Substitutions in a nanobody modelled against a HicA toxin

The target is an archaeal addiction module toxin of the HicA family, or possibly one domain of it.

Target sequence: MSRLTLISGKNLCGILEGIGFKKVHQRGSHIRYEHPDGRKTVVPVHGNEQIGRGLLREILKQIELSREDYERLRCSK

Starting nanobody, numbered sequentially along the chain: EVQVVESGGGLVQPGGSLRLSCAASGFSSDYYIRYFAWYRQAPGNQHERVAIILEDGTTLYRDSVKGRFTISRDNAKNTGYLQMNSLKSEDTAVYYCATLISSYYSPSDTEFYWGQGTQVTVSS

All structures and outcomes here are computed predictions, with no affinity measurements behind them.

What does E55D+I101L do to the starting nanobody? The pair ranks higher and becomes the reference, the design on which further substitutions are made and against which they are judged. Binder position 55 in CDR2 keeps its charge on a shorter side chain, while position 101 in CDR3 stays hydrophobic with different branching. Neither makes a lasting target contact before or after, so the contacts do not explain the gain.

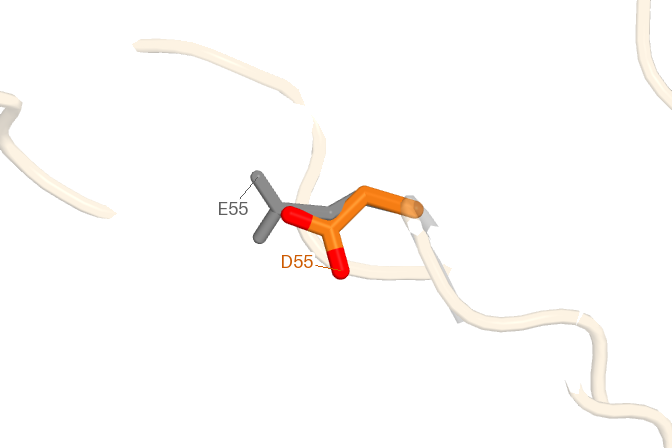
E55D, with the old side chain in gray and the new in orange; target residues, blue in close-ups, are too distant to appear here. In every panel, a dashed line is a polar contact in that particular model; only those that persist from model to model count as bonds in the text.

How does T59S+L100I fare? It is predicted to be damaging and is dropped. In CDR2, the backbone of Thr59 hydrogen bonds to target Arg72, which Ser59 only grazes. In CDR3, Ile100 rests on target Gly20 as leucine does. Elsewhere, binder Leu54 gains contact with target Ile19, but binder Tyr35 loses its hydrogen bond to that residue, and binder Arg34 and Phe112 lose their packing on target Gly18 and His35, respectively. Even conservative substitutions seem able to unsettle the wider interface.

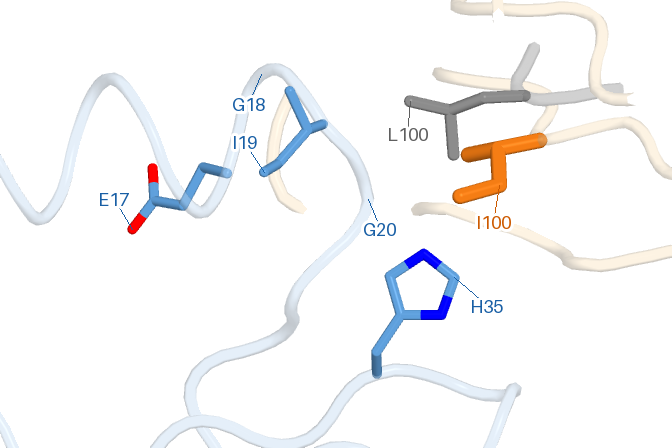
L100I, with target residues Glu17 through Gly20 and His35.

What if CDR2 takes T58I? The substitution is predicted to be tolerated, with about the same rank, and is not kept. Thr58 only brushes target Arg72 and Ser76, whereas the larger, nonpolar isoleucine packs against target Arg72 and Leu73. Binder Leu60 meanwhile loses its contact with Leu73, so gain and loss may cancel.

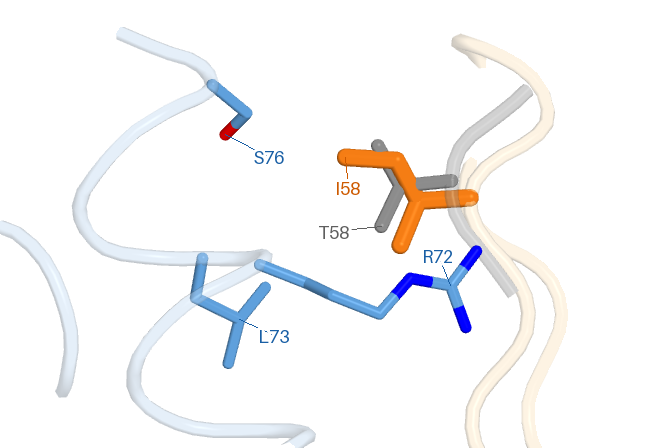
T58I beside target Arg72, Leu73 and Ser76.

Where does D56E+T110W land? It ranks lower, and the reference stands. In CDR2, Asp56 lightly touches target Ser76 and Lys77, and Glu56 only the serine. In CDR3, tryptophan spreads over target Gly20, Lys22 and Pro36, but the backbone hydrogen bond from Thr110 to Lys22 is gone. The added bulk may be a poor trade for that geometry, although the pair does not separate the two effects.

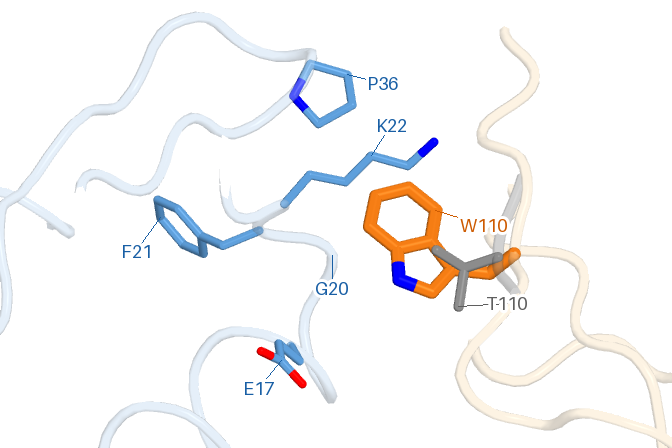
T110W among target Glu17, Gly20, Phe21, Lys22 and Pro36.

And what of D56N+T58I? This combination is predicted to be advantageous, and both substitutions enter the reference. Ile58 settles on target Leu73, which binder Leu60 again gives up. Asn56 keeps a faint contact with target Ser76 and loses the one with Lys77. Since T58I alone makes little difference, the neutral amide at 56 seems to matter, by itself or together with isoleucine, though its sparse contacts do not show why.

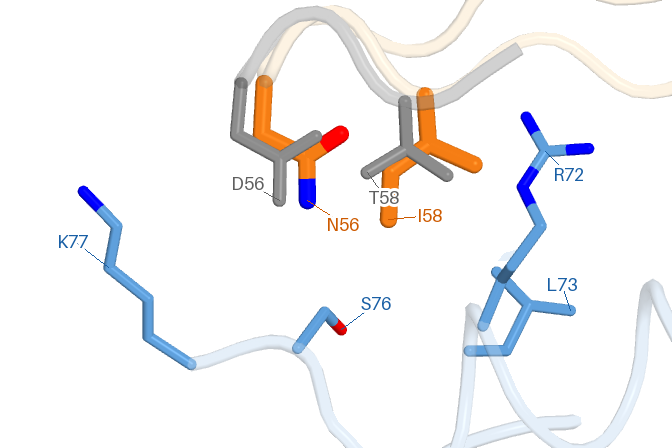
D56N+T58I, with target Arg72, Leu73, Ser76 and Lys77.

What happens with F112I in CDR3? The design ranks far lower and is discarded. Phe112 lies against target His35 and Pro36, while isoleucine reaches only the proline. Target Gly20 also loses binder Leu100 and picks up binder Tyr35. A flat aromatic ring suits the rings of histidine and proline, and this single substitution suggests that being hydrophobic is not enough here.

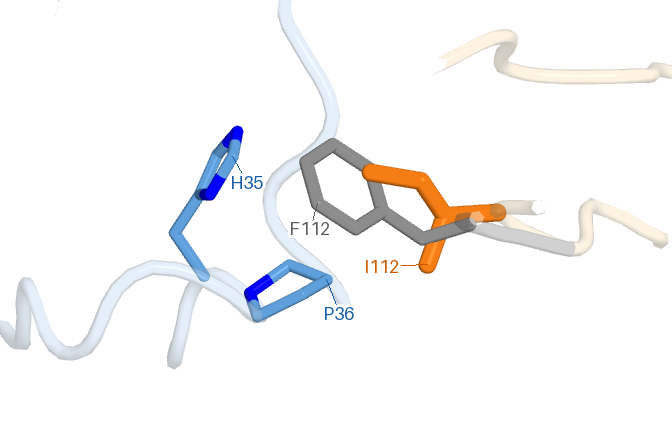
F112I next to target His35 and Pro36.

How about T110L, in the same loop? It ranks lower, so threonine stays. Leucine preserves the backbone hydrogen bond to target Lys22 and adds packing against that residue, but framework Trp114 of the binder comes away from target Asp37. The local gain may be paid for farther along the chain.

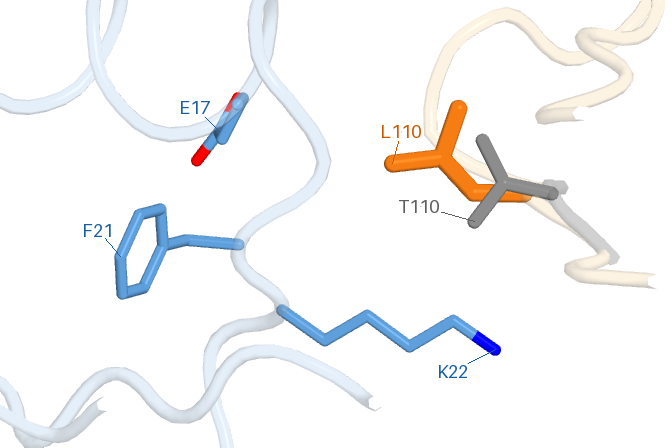
T110L, with target Glu17, Phe21 and Lys22.

What should we expect from Y61F+F112M? The pair is predicted to be damaging and is left behind. Position 61 in CDR2 just skims target Asp69, with or without its hydroxyl. Met112 holds target Pro36 but not His35, while binder Leu100 parts from target Gly20 and binder Trp114 from target Asp37. The resemblance to F112I points toward the missing ring at 112, though Y61F may contribute.

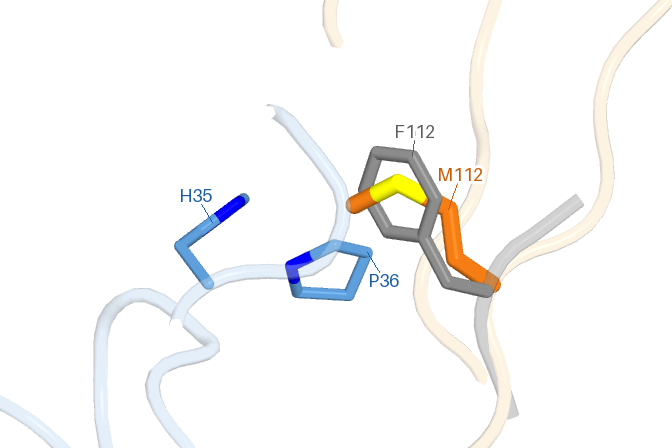
F112M alongside target His35 and Pro36.

What does Y35L do in CDR1? It ranks higher and joins the reference. Binder Tyr35 packs against target Ile19 and hydrogen bonds to both the Ile19 backbone and target His35. Leucine keeps only the packing. How can fewer interactions help? A partly buried hydroxyl must give up water and meet strict geometry, so its bonds may not repay their cost, and a nonpolar side chain may fit beside Ile19 more easily.

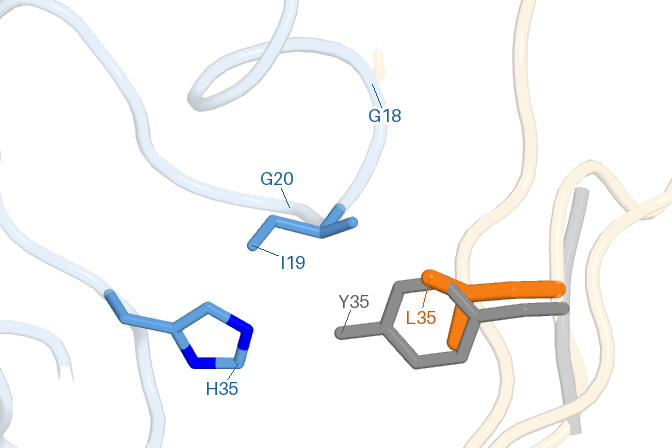
Y35L, with target Gly18, Ile19, Gly20 and His35.

Suppose we make T110D: which way does the rank move? It falls far lower, and the substitution is rejected. Aspartate retains the backbone hydrogen bond to target Lys22 and adds a salt bridge with it. Yet binder Leu100 and Trp114 lose their respective contacts with target Gly20 and Asp37. The new charge pair may draw CDR3 out of a more valuable packing arrangement.

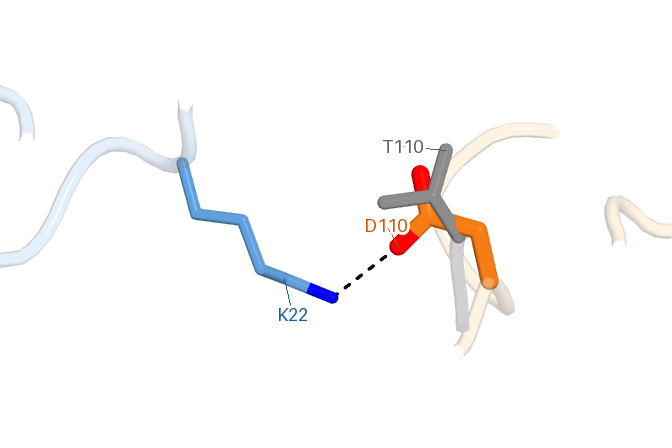
T110D and target Lys22.

What follows from R34S in CDR1? It is predicted to be tolerated, ranking about level, and the reference is unchanged. Arg34 hydrogen bonds to the backbone of target Glu17 and lies against Gly18, while the short serine has no persistent partner. Those arginine contacts apparently add little on balance, perhaps because fixing a long, flexible side chain has its own cost.

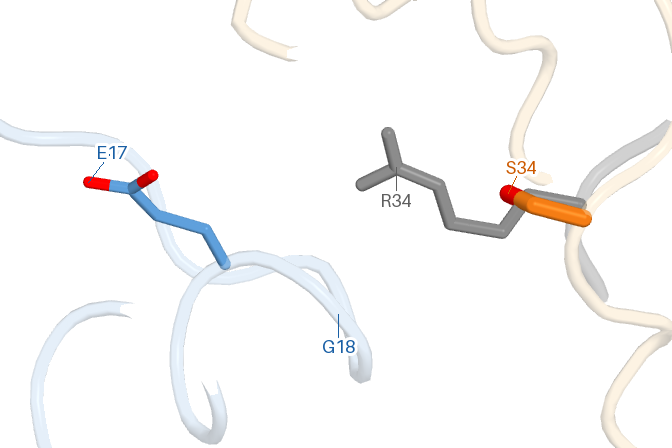
R34S near target Glu17 and Gly18.

How does the nanobody take L60K+L100I? The pair is predicted to be severely damaging and is not adopted. In the reference, CDR2 Leu60 rests on target Asp69 and Leu100 on target Gly20. Lysine might look like a natural partner for aspartate, but the variant cannot be placed reliably on the target. There are no new contacts to interpret, and neither substitution can be singled out.

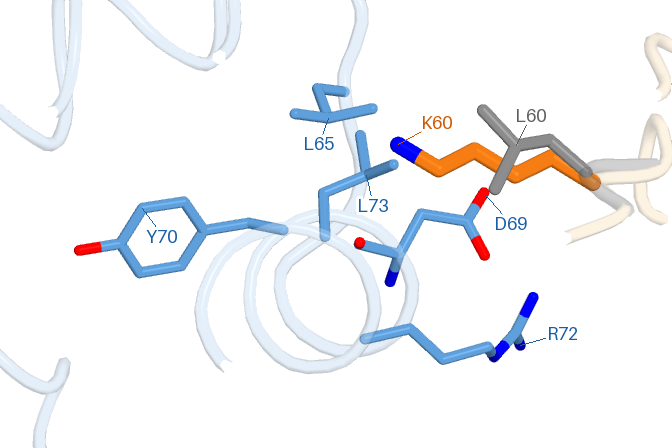
L60K, with the variant overlaid on the earlier design's pose, near target Leu65, Asp69, Tyr70, Arg72 and Leu73.

What comes of L54V+I58R, both in CDR2? This variant ranks far lower and is set aside. Leu54 only skirts target Gly18, Ile19 and Leu73, whereas Ile58 in the current reference packs against target Arg72 and Leu73. The variant has no dependable modelled position. Repulsion between the new arginine and target Arg72 is plausible, but this step cannot exclude an effect of the smaller valine.

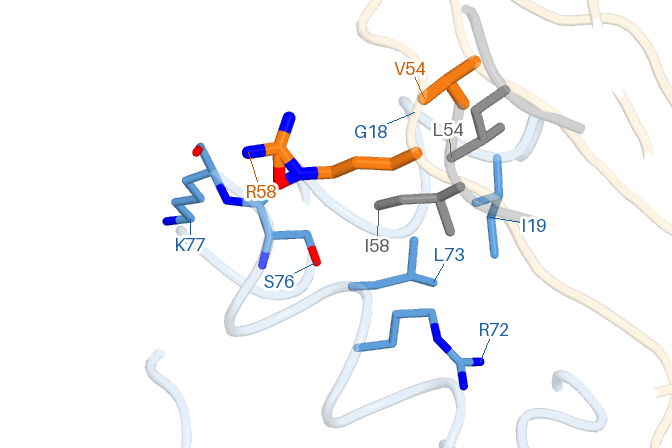
L54V+I58R, with target Gly18, Ile19, Arg72, Leu73, Ser76 and Lys77.

Where would you place L35V+F112E? It is predicted to be strongly damaging and goes no further. The reference sets Leu35 against target Ile19 and Phe112 against target His35 and Pro36, while the variant's placement is too uncertain to read. Valine shortens one hydrophobic side chain, and glutamate replaces a ring with a negative charge near target Asp37. Either could contribute.

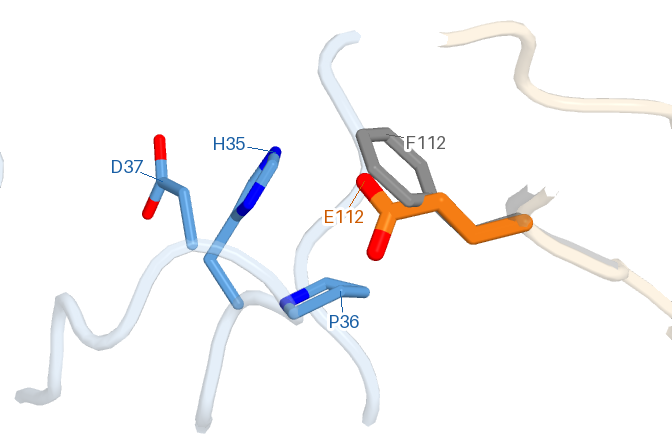
F112E, with the variant superimposed on the earlier design's pose, beside target His35, Pro36 and Asp37.

What is the effect of R34N+T59D? The design ranks lower, and neither substitution is kept. Asn34 loses arginine's hydrogen bond to target Glu17 and scarcely reaches Gly18. Asp59 keeps the backbone hydrogen bond to target Arg72 and adds a salt bridge to it. Because R34S is tolerated, suspicion leans toward T59D, but asparagine is not serine, and the contacts leave the cause open.

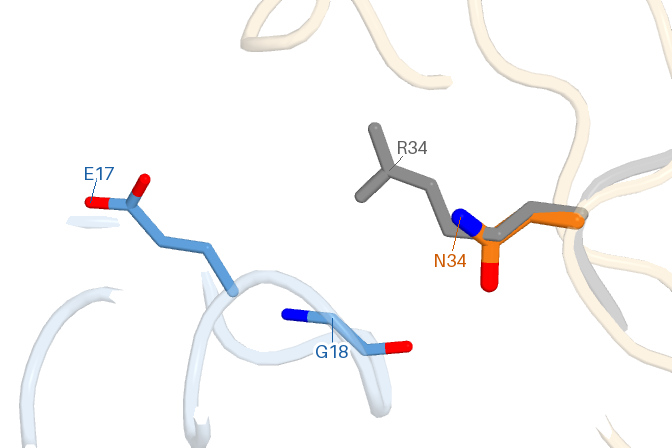
R34N, with target Glu17 and Gly18.

How does L35F+S106N compare? It ranks about the same and does not replace the reference. Phe35 covers target Gly20 as well as Ile19, and CDR3 position 106 has no stable target contact in either form. Binder Arg49 gains packing on target Glu64, while binder Ile58 exchanges target Leu73 for Ser76 and binder Leu60 takes up Leu73. This rearrangement brings no evident net benefit.

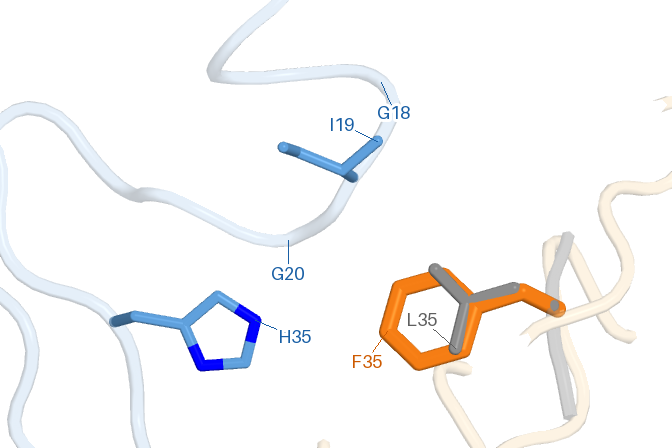
L35F among target Gly18, Ile19, Gly20 and His35.

And if the pairing is Y31F+L35F? This is predicted to be tolerated, with no clear change in rank, so the reference holds. CDR1 position 31 has no regular target partner before or after. Phe35 again spans target Ile19 and Gly20, and binder Arg49 packs against target Glu64, while binder Trp114 leaves target Asp37. Both Phe35 variants match leucine, which suggests that tyrosine's drawback lies in its hydroxyl more than its ring.

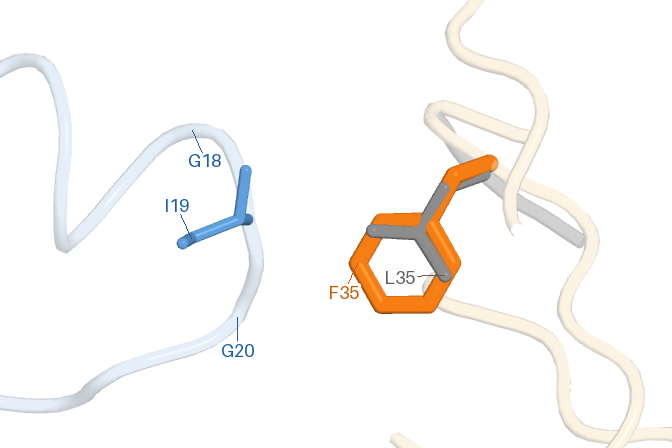
L35F beside target Gly18, Ile19 and Gly20.

What does I58R do alone? It ranks far lower, and isoleucine is retained. In place of Ile58 packed against target Arg72 and Leu73, we get a complex with no trustworthy arrangement. Arginine at 58 is thus sufficient for a large loss without L54V. A likely reason is that it brings a long, positive side chain to a nonpolar contact flanked by target Arg72 and Lys77.

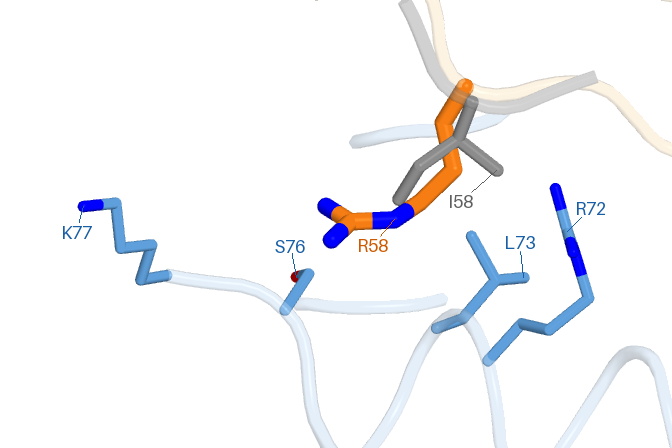
I58R, with target Arg72, Leu73, Ser76 and Lys77.

What about N56R+T110V? The pair is predicted to be highly damaging and is not carried forward. Position 56 trades a glancing contact with target Ser76 for one with the like-charged Lys77. Val110 packs against target Lys22 but lacks the backbone hydrogen bond. Valine is close to threonine in shape, so the threonine hydroxyl may help set the loop's conformation, although the charge at 56 could also be responsible.

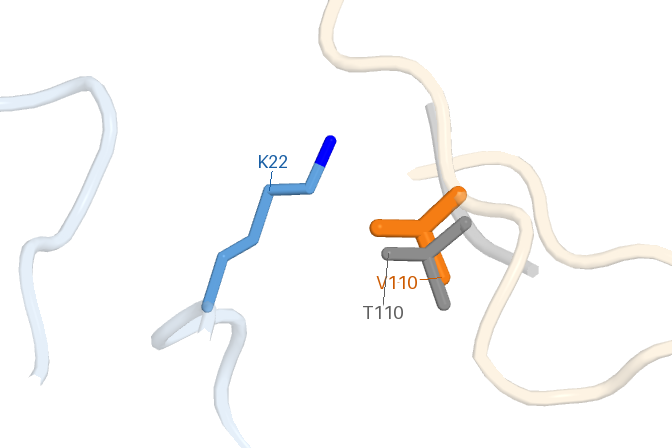
T110V next to target Lys22.

The best design overall carries Y35L+E55D+D56N+T58I+I101L. It ranks far higher than the start, and its interface is modelled with confidence.

Final sequence: EVQVVESGGGLVQPGGSLRLSCAASGFSSDYYIRLFAWYRQAPGNQHERVAIILDNGITLYRDSVKGRFTISRDNAKNTGYLQMNSLKSEDTAVYYCATLLSSYYSPSDTEFYWGQGTQVTVSS

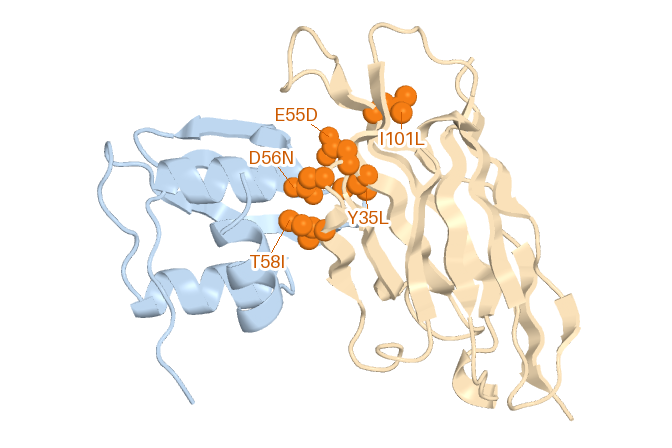
The whole final complex, with the target in pale blue, the binder in pale orange and side chains that differ from the start as orange spheres.

So what does this target want from a binder? In CDR3, the predictions favor an aromatic Phe112 against target His35 and Pro36, and a small, polar Thr110 whose backbone bonds to target Lys22. Every variant that replaces either ranks lower. Binder Leu100 on target Gly20 and Trp114 on target Asp37 also look worth preserving, although one tolerated variant loses the tryptophan contact. In CDR1, leucine or phenylalanine at 35 is favored beside target Ile19, while position 34 can accept serine.

In CDR2, the predictions favor nonpolar Ile58 against target Arg72 and Leu73 when paired with neutral Asn56, alongside the Thr59 backbone bond to target Arg72 and Leu60 on target Asp69. The framework supplies polar partners that no step tests directly: Tyr39 hydrogen bonds to target Asp37, Arg49 forms salt bridges with target Asp37 and Glu64, and Lys66 pairs with target Glu68.

The predictions argue against arginine at binder position 58, aspartate at 110 and loss of the ring at 112. More broadly, they favor keeping the existing packing intact over adding a salt bridge or a bulkier side chain simply because a partner is within reach.